Interviewer: A phenylalanine on one helix of the target, a transposase InsO family protein, touches four side chains of our starting minibinder.

The target is: MRAELVQGQGVAVSRKTVAVLMQRAGLAGLPLRRRAKRVPAAATVTDLVKRDFHRDGPNQLWVTDITEHPTREGKLYCCVVLDAYSRRVVGWAIDSRQRADLATSALGMAIDSRGTAGQIPDTIIHADHGTQFTSWTFTERARRAGLLPSLGTVGDPYDNAVAESFWARMQTELLDRQRWRTRVELANAIFEYIEGFYNRRRRHSALDYMSPIQFESTHPLNLIS

The starting binder is: RRRRRRGEDEDEEEEFEEFLEEFKEYNKEFFEYLEEIKKKNGGDSLFLVNYQKFLRWRRRRRR

Here is the predicted structure of the unmutated complex.
Amino acid sequence: MRAELVQGQGVAVSRKTVAVLMQRAGLAGLPLRRRAKRVPAAATVTDLVKRDFHRDGPNQLWVTDITEHPTREGKLYCCVVLDAYSRRVVGWAIDSRQRADLATSALGMAIDSRGTAGQIPDTIIHADHGTQFTSWTFTERARRAGLLPSLGTVGDPYDNAVAESFWARMQTELLDRQRWRTRVELANAIFEYIEGFYNRRRRHSALDYMSPIQFESTHPLNLIS
Amino acid sequence: RRRRRRGEDEDEEEEFEEFLEEFKEYNKEFFEYLEEIKKKNGGDSLFLVNYQKFLRWRRRRRR
């Protein structure tokens, strides 16, 4: 087996250099030792998923995550809320600021589109331990809608495989296909990708080669013979 | 039982074509929405957008 840096074509960036720059940014604005966790398990939200993302109907498990991508004008941040049953993006939000109510906005979209009168009781909302997903604003929005919070197991690199799969697809199918000049350009492309392609046309082997919307629409009939 | 699947490929194609026409207008309007947000922020590209905010903006235009 050959160990090659093929995926790093022209981007074989030093991981140590990136880590140092991130540490300096943290020291300039936030002390890093405040991130050290000594919290006992009694104060944490439990992991209601434990790597089992399979569900037998919509609105049983939602997963959420945030990614970033550069443009020549600076970074854009995108938060999605995915239905684990159908892999459908049921909520999303885009912002040029990392600390905005990005996650809460995406969650609100999902609740408004999938719930009834602002309620969708007993749906699990699963996220990592990121500060945006543990914020009071996000957790209160979830609580008011009747969602059951779930945070991935601390230290588990596979605690949100559904979101990671989505980001890998979006990275390959959209984000890496060109260089992005402006934030408006990228935001519009993300809108087109999610609503114009991914949800309606992007076929998934895990969904019997249906798109997310097809799978939700024809689930009781997806085995017609 | 294929009688309810009368022209299943044709029905899917017709539905898809209708979506494409509707989506072209949405995508054009979404771009206009983004430009308006950018202008209101003084040309800085700071936005917080989602589909529902776009839909509310679209409804206010009353087309």

Designer: That is the target's Phe191. All structures and binding changes here are computed predictions, unconfirmed by measurement. Mutations are always in the binder, and the residues they touch are the target's.

Interviewer: The first mutant has leucine in place of Phe19, tyrosine in place of Phe30 and lysine in place of Glu35. Phe19 lies against Gly196 and Arg200, Phe30 against Trp92, Asn188 and Phe191, and Glu35 against Val184. What is the predicted consequence?

Designer: Reduced binding. No reliable pose emerges, so contacts cannot explain the loss.

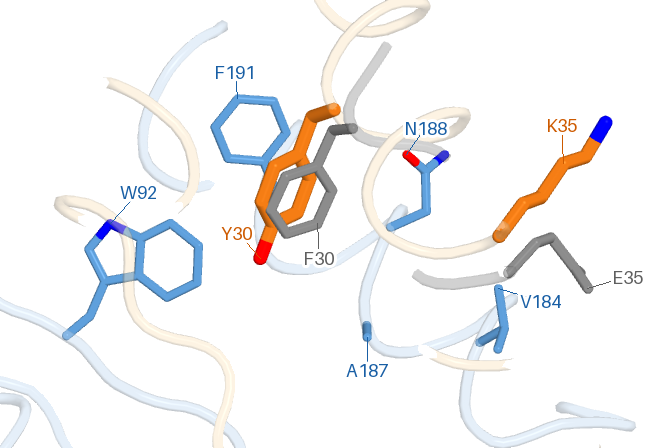
Tyrosine in place of Phe30 and lysine in place of Glu35 (old gray, new orange), with target Trp92, Val184, Asn188 and Phe191 (blue). Here and below, any dashes link polar atoms that lie close in one sampled model; the text follows the consensus of the predictions, so the two can differ.

Interviewer: Next come glutamate in place of Leu20, tyrosine in place of Lys38 and glutamine in place of Lys53. Lys38 forms a salt bridge with Glu73, while Leu20 grazes Arg201 and Lys53 grazes Ser105. Suppose I claim this binds better?

Designer: I disagree; it is predicted to be about equal. Glu20 gains a salt bridge with Arg201, Tyr38 hydrogen-bonds to Glu73 and touches Val184, and Gln53 has no steady partner. Binder Ser45 loses its bond to Ser96. Gains and losses may cancel.

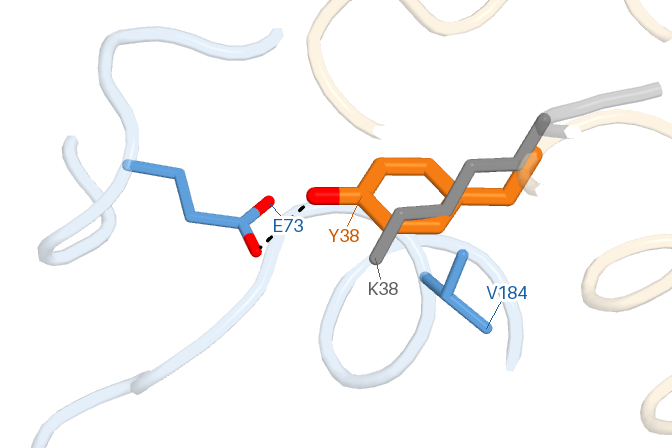
Tyrosine in place of Lys38, with target Glu73 and Val184.

Interviewer: Take tryptophan in place of Phe16, which meets Arg201, and phenylalanine in place of Leu34, which meets Val184, Ala187 and Asn188. Good or bad for binding?

Designer: Bad, by prediction, with no dependable pose. A ring at 34 might crowd the target helix, but either mutation could be responsible.

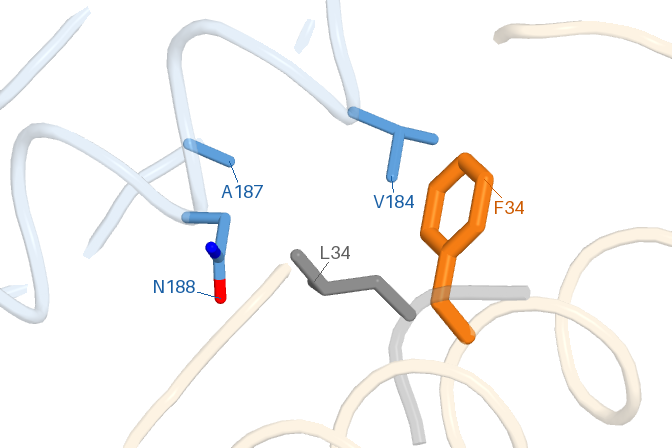
Phenylalanine in place of Leu34, with target Val184, Ala187 and Asn188.

Interviewer: Now phenylalanine in place of Tyr26, which brushes Phe191, and leucine in place of Tyr51, which sits among Trp92, Met109, Phe191 and Glu195. Do they weaken or strengthen binding?

Designer: They weaken predicted binding and leave the placement uncertain. Leucine may be too short to span that patch.

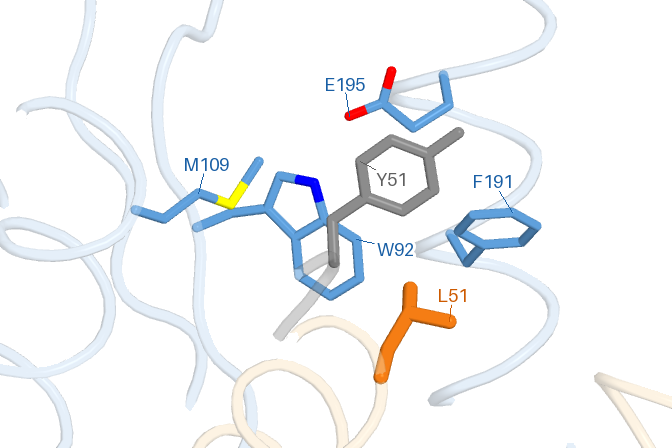
Leucine in place of Tyr51, overlaid on the earlier pose, with target Trp92, Met109, Phe191 and Glu195.

Interviewer: Summarise asparagine in place of Phe30, beside Trp92 and Phe191, with phenylalanine in place of Glu35, beside Val184.

Designer: Reduced binding is expected, and the pose is unresolved. A small polar amide is plausibly a poor substitute for a ring among aromatic neighbours.

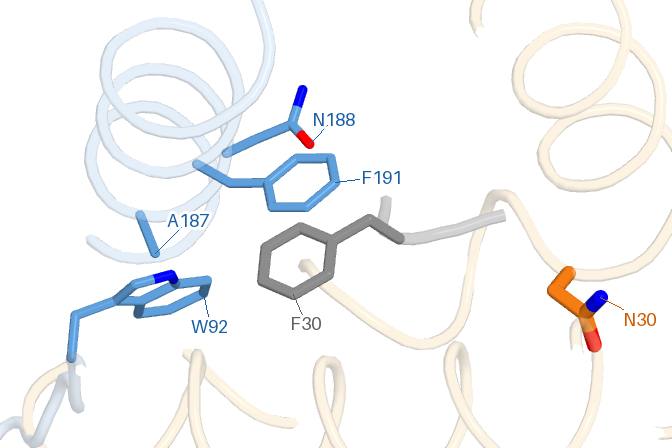
Asparagine in place of Phe30, overlaid on the earlier pose, with target Trp92, Asn188 and Phe191.

Interviewer: Consider tyrosine in place of Asn27 and proline in place of Leu46. Asn27 hydrogen-bonds to Asn188 and touches Phe191; Leu46, in the binder's loop, touches Arg97 and bonds through its backbone to Ser96. A better binder: agree or disagree?

Designer: Disagree; it is predicted to bind worse, without a trustworthy pose. Tyrosine may be too bulky, or proline may restrict the loop's shape and hydrogen bonding.

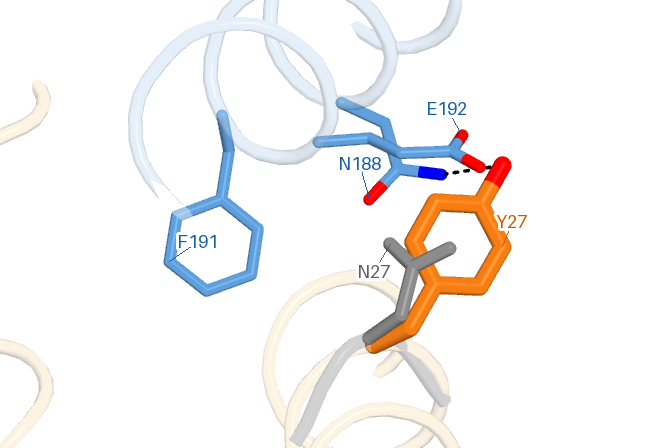
Tyrosine in place of Asn27, with target Asn188, Phe191 and Glu192.

Interviewer: Then histidine in place of Arg5, arginine in place of Glu35 and tyrosine in place of Phe47. Arg5 has no steady partner, and Glu35 touches Val184. Phe47 rests on Leu76, Arg183, Val184 and Ala187, its backbone bonded to Ser96. Good or bad?

Designer: Bad for predicted binding. The geometry is too uncertain to say why.

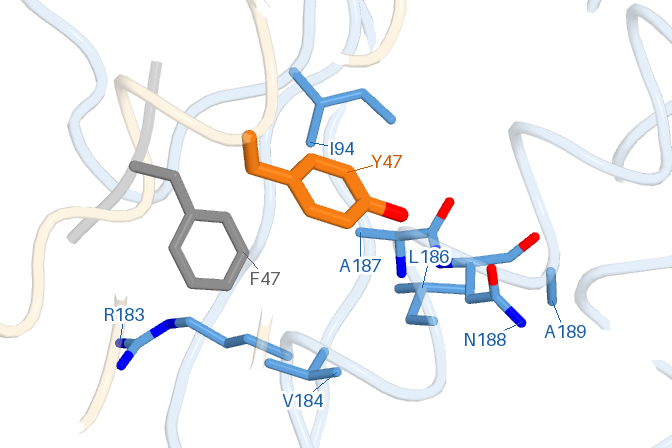
Tyrosine in place of Phe47, overlaid on the earlier pose, with target Ile94, Arg183, Val184 and Ala187.

Interviewer: What about arginine in place of Asn27, the partner of Asn188, with tryptophan in place of Ser45, which bonds to Glu73 and Ser96 and touches Arg183? Weaker or stronger?

Designer: Weaker, as modelled, with no settled pose. Both replacements are much larger and may not fit. The starting design remains the running best.

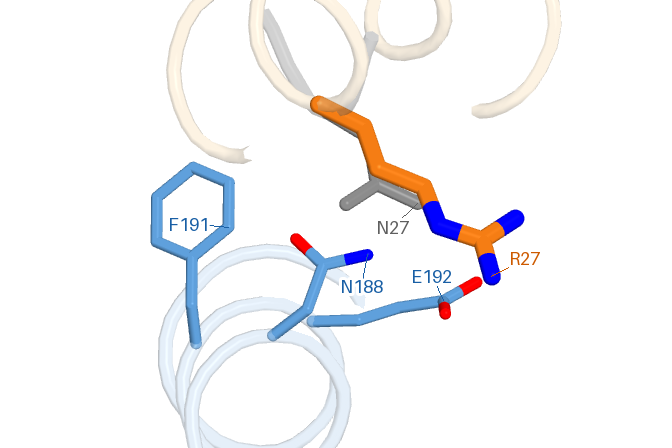
Arginine in place of Asn27, with target Asn188, Phe191 and Glu192.

Interviewer: Summarise tryptophan in place of Phe19, leucine in place of Asn27 and lysine in place of Phe47. The old contacts include Gly196 and Arg200 for Phe19, Asn188 and Phe191 for Asn27, and Arg183 and Val184 for Phe47.

Designer: Greatly enhanced predicted binding, and all three carry forward. Trp19 keeps the same partners, while Leu27 gives up the hydrogen bond and lies against Phe191 and Glu192. Lys47 turns to Arg99, and binder Leu46 takes over Arg183, Val184 and the backbone pairing with Ser96. A broader ring, a nonpolar neighbour for Phe191 and a rearranged loop could each help, but their effects cannot be separated.

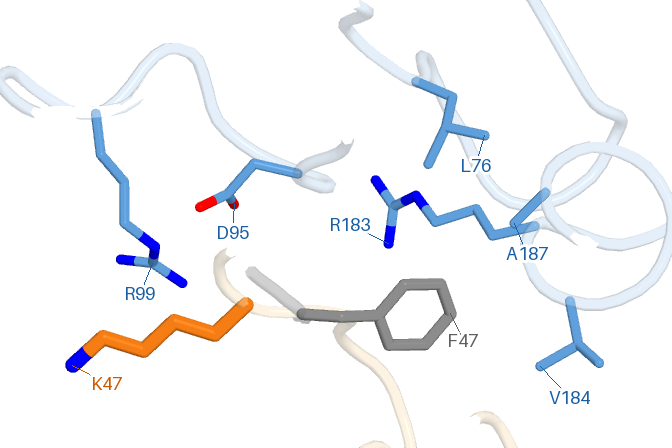
Lysine in place of Phe47, with target Leu76, Arg99, Arg183 and Val184.

Interviewer: Claim: tyrosine in place of Phe16, which leans on Arg201, beats the running best. Do you agree?

Designer: I agree; it is predicted to bind better, and it stays. Tyr16 still leans on Arg201. Its hydroxyl may suit that polar setting, though no new contact explains the gain.

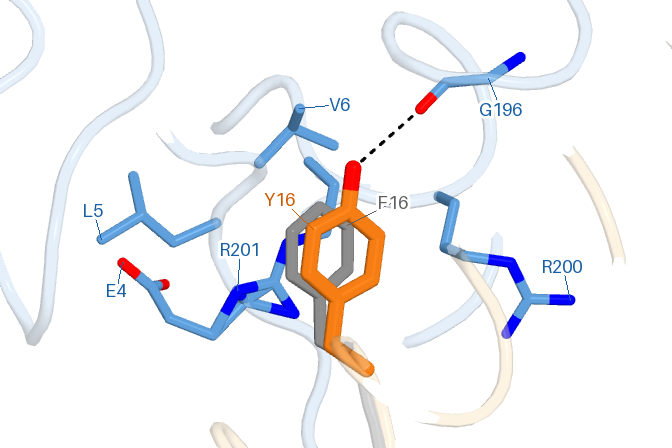
Tyrosine in place of Phe16, the old binder overlaid on the new pose, with target Gly196, Arg200 and Arg201.

Interviewer: Good or bad: asparagine in place of Glu12, which has no lasting contact, and glutamate in place of Asp44, whose backbone bonds to Arg183?

Designer: Bad, according to the prediction. Asn12 remains free and Glu44 keeps the bond, so the contacts offer no explanation.

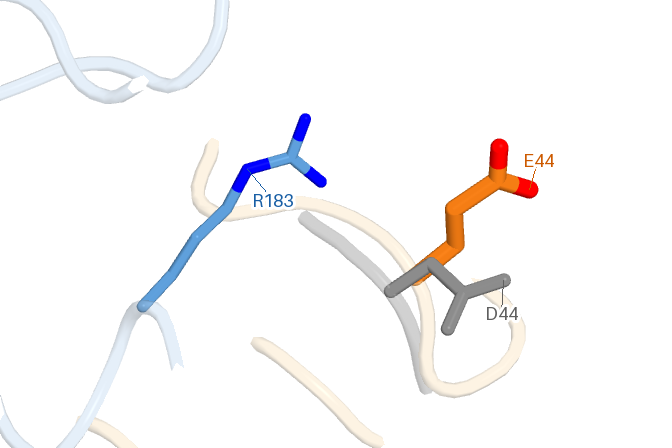
Glutamate in place of Asp44, with target Arg183.

Interviewer: Now valine in place of Glu12, tyrosine in place of Phe30 and isoleucine in place of Tyr51. Glu12 lacks a partner, while both old rings touch Trp92 and Phe191. Does binding weaken or strengthen?

Designer: It is predicted to weaken sharply, with no credible pose. Disturbing both rings may break up the aromatic cluster, consistent with the earlier losses involving these positions.

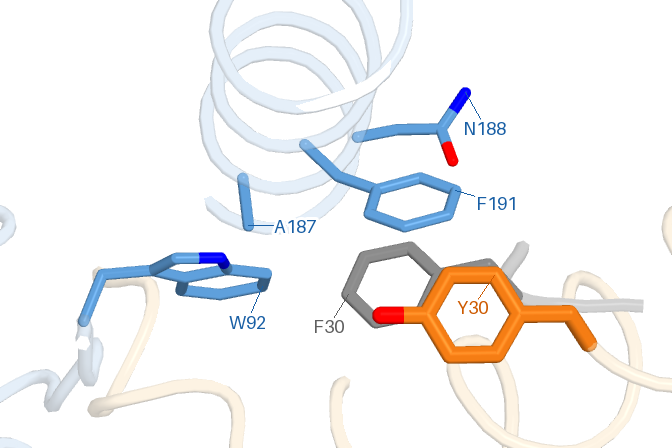
Tyrosine in place of Phe30, overlaid on the earlier pose, with target Trp92, Asn188 and Phe191.

Interviewer: Take arginine in place of Glu15, tyrosine in place of Phe31 and asparagine in place of Asp44. Glu15 has no steady contact, Phe31 covers Val184 and Asn188, and Asp44 bonds to Arg183. What is the consequence?

Designer: Essentially unaltered predicted binding, so none is kept. Binder Tyr51 regains a contact with Glu195, but those at the mutated positions are unchanged, which may be why little shifts.

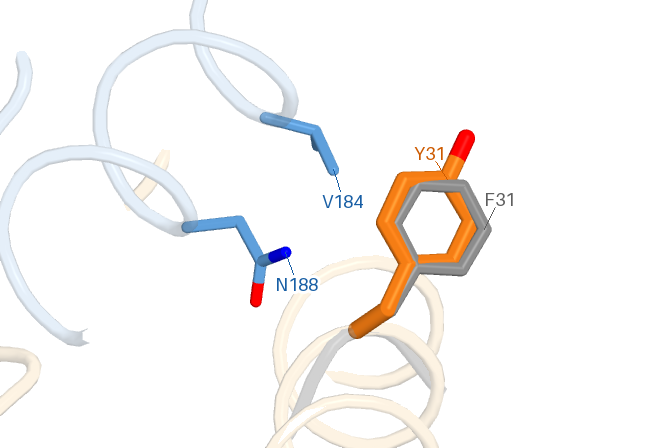
Tyrosine in place of Phe31, with target Val184 and Asn188.

Interviewer: Consider asparagine in place of Phe31, over Val184 and Asn188, and glycine in place of Ser45, which now only skims Ser96 and Arg183. Would you agree that this binds better?

Designer: Yes, as computed, and it becomes the running best. Asn31 leaves Val184 and hydrogen-bonds to Asn188, while Gly45 stays at the margin. Binder Tyr51 picks up Glu195, and Asp44 loses its bond to Arg183. The amide pairing may help, as may a more flexible loop.

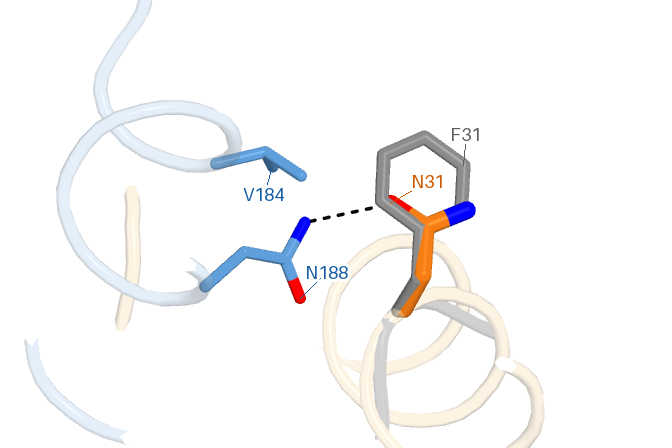
Asparagine in place of Phe31, with target Val184 and Asn188.

Interviewer: Then proline in place of Arg6, arginine in place of Lys53 and tyrosine in place of Arg62. Lys53 grazes Ser105; the others have no steady partners. Good or bad?

Designer: Neither, by prediction, and the running best stands. Arg53 also grazes Ser105 and the others stay free, so these positions probably contribute little.

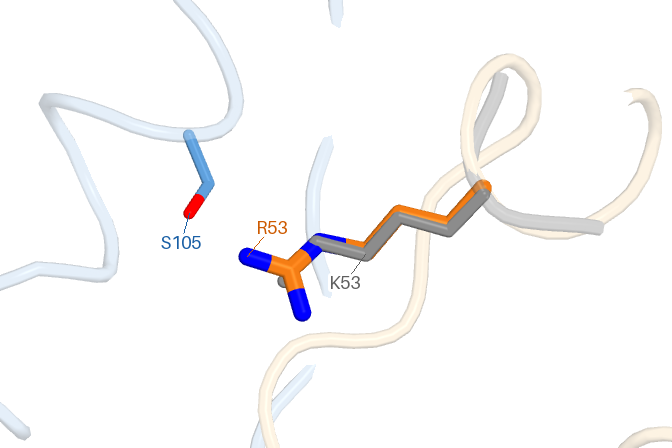
Arginine in place of Lys53, with target Ser105.

Interviewer: Which design is best overall?

Designer: The one carrying Tyr16, Trp19, Leu27, Asn31, Gly45 and Lys47. It is predicted to bind far better than the start, with a confidently modelled interface.

Its sequence is: RRRRRRGEDEDEEEEYEEWLEEFKEYLKEFNEYLEEIKKKNGGDGLKLVNYQKFLRWRRRRRR

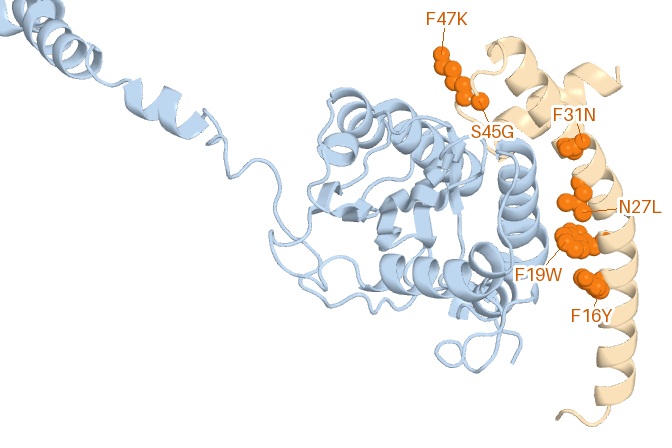
The final complex, with the target pale blue, the binder pale orange and side chains differing from the start as orange spheres.

Interviewer: So what does this target want from a binder?

Designer: The predictions favor a hydrophobic cluster around target Phe191, built from binder Phe23, Leu27, Phe30 and Tyr51, with the last two also reaching Trp92. Along the binder's first helix, they favor tyrosine at 16 against Arg201, tryptophan at 19 over Gly196 and Arg200, an amide at 31 for Asn188, and leucine at 34 beside Val184 and Ala187. In the loop, the backbones of binder Leu46, Leu48 and Val49 pair with target Ser96 and Ile94, and Asn50 bonds to Ser105.

They argue against replacing Phe30 or Tyr51, enlarging Leu34, putting tyrosine or arginine at 27, or adding tryptophan at 45 or proline at 46. Every mutant lacking Glu35 also fares worse. Only Tyr16 appears as a lone mutation, so the other preferences are inferences from contacts and combined changes.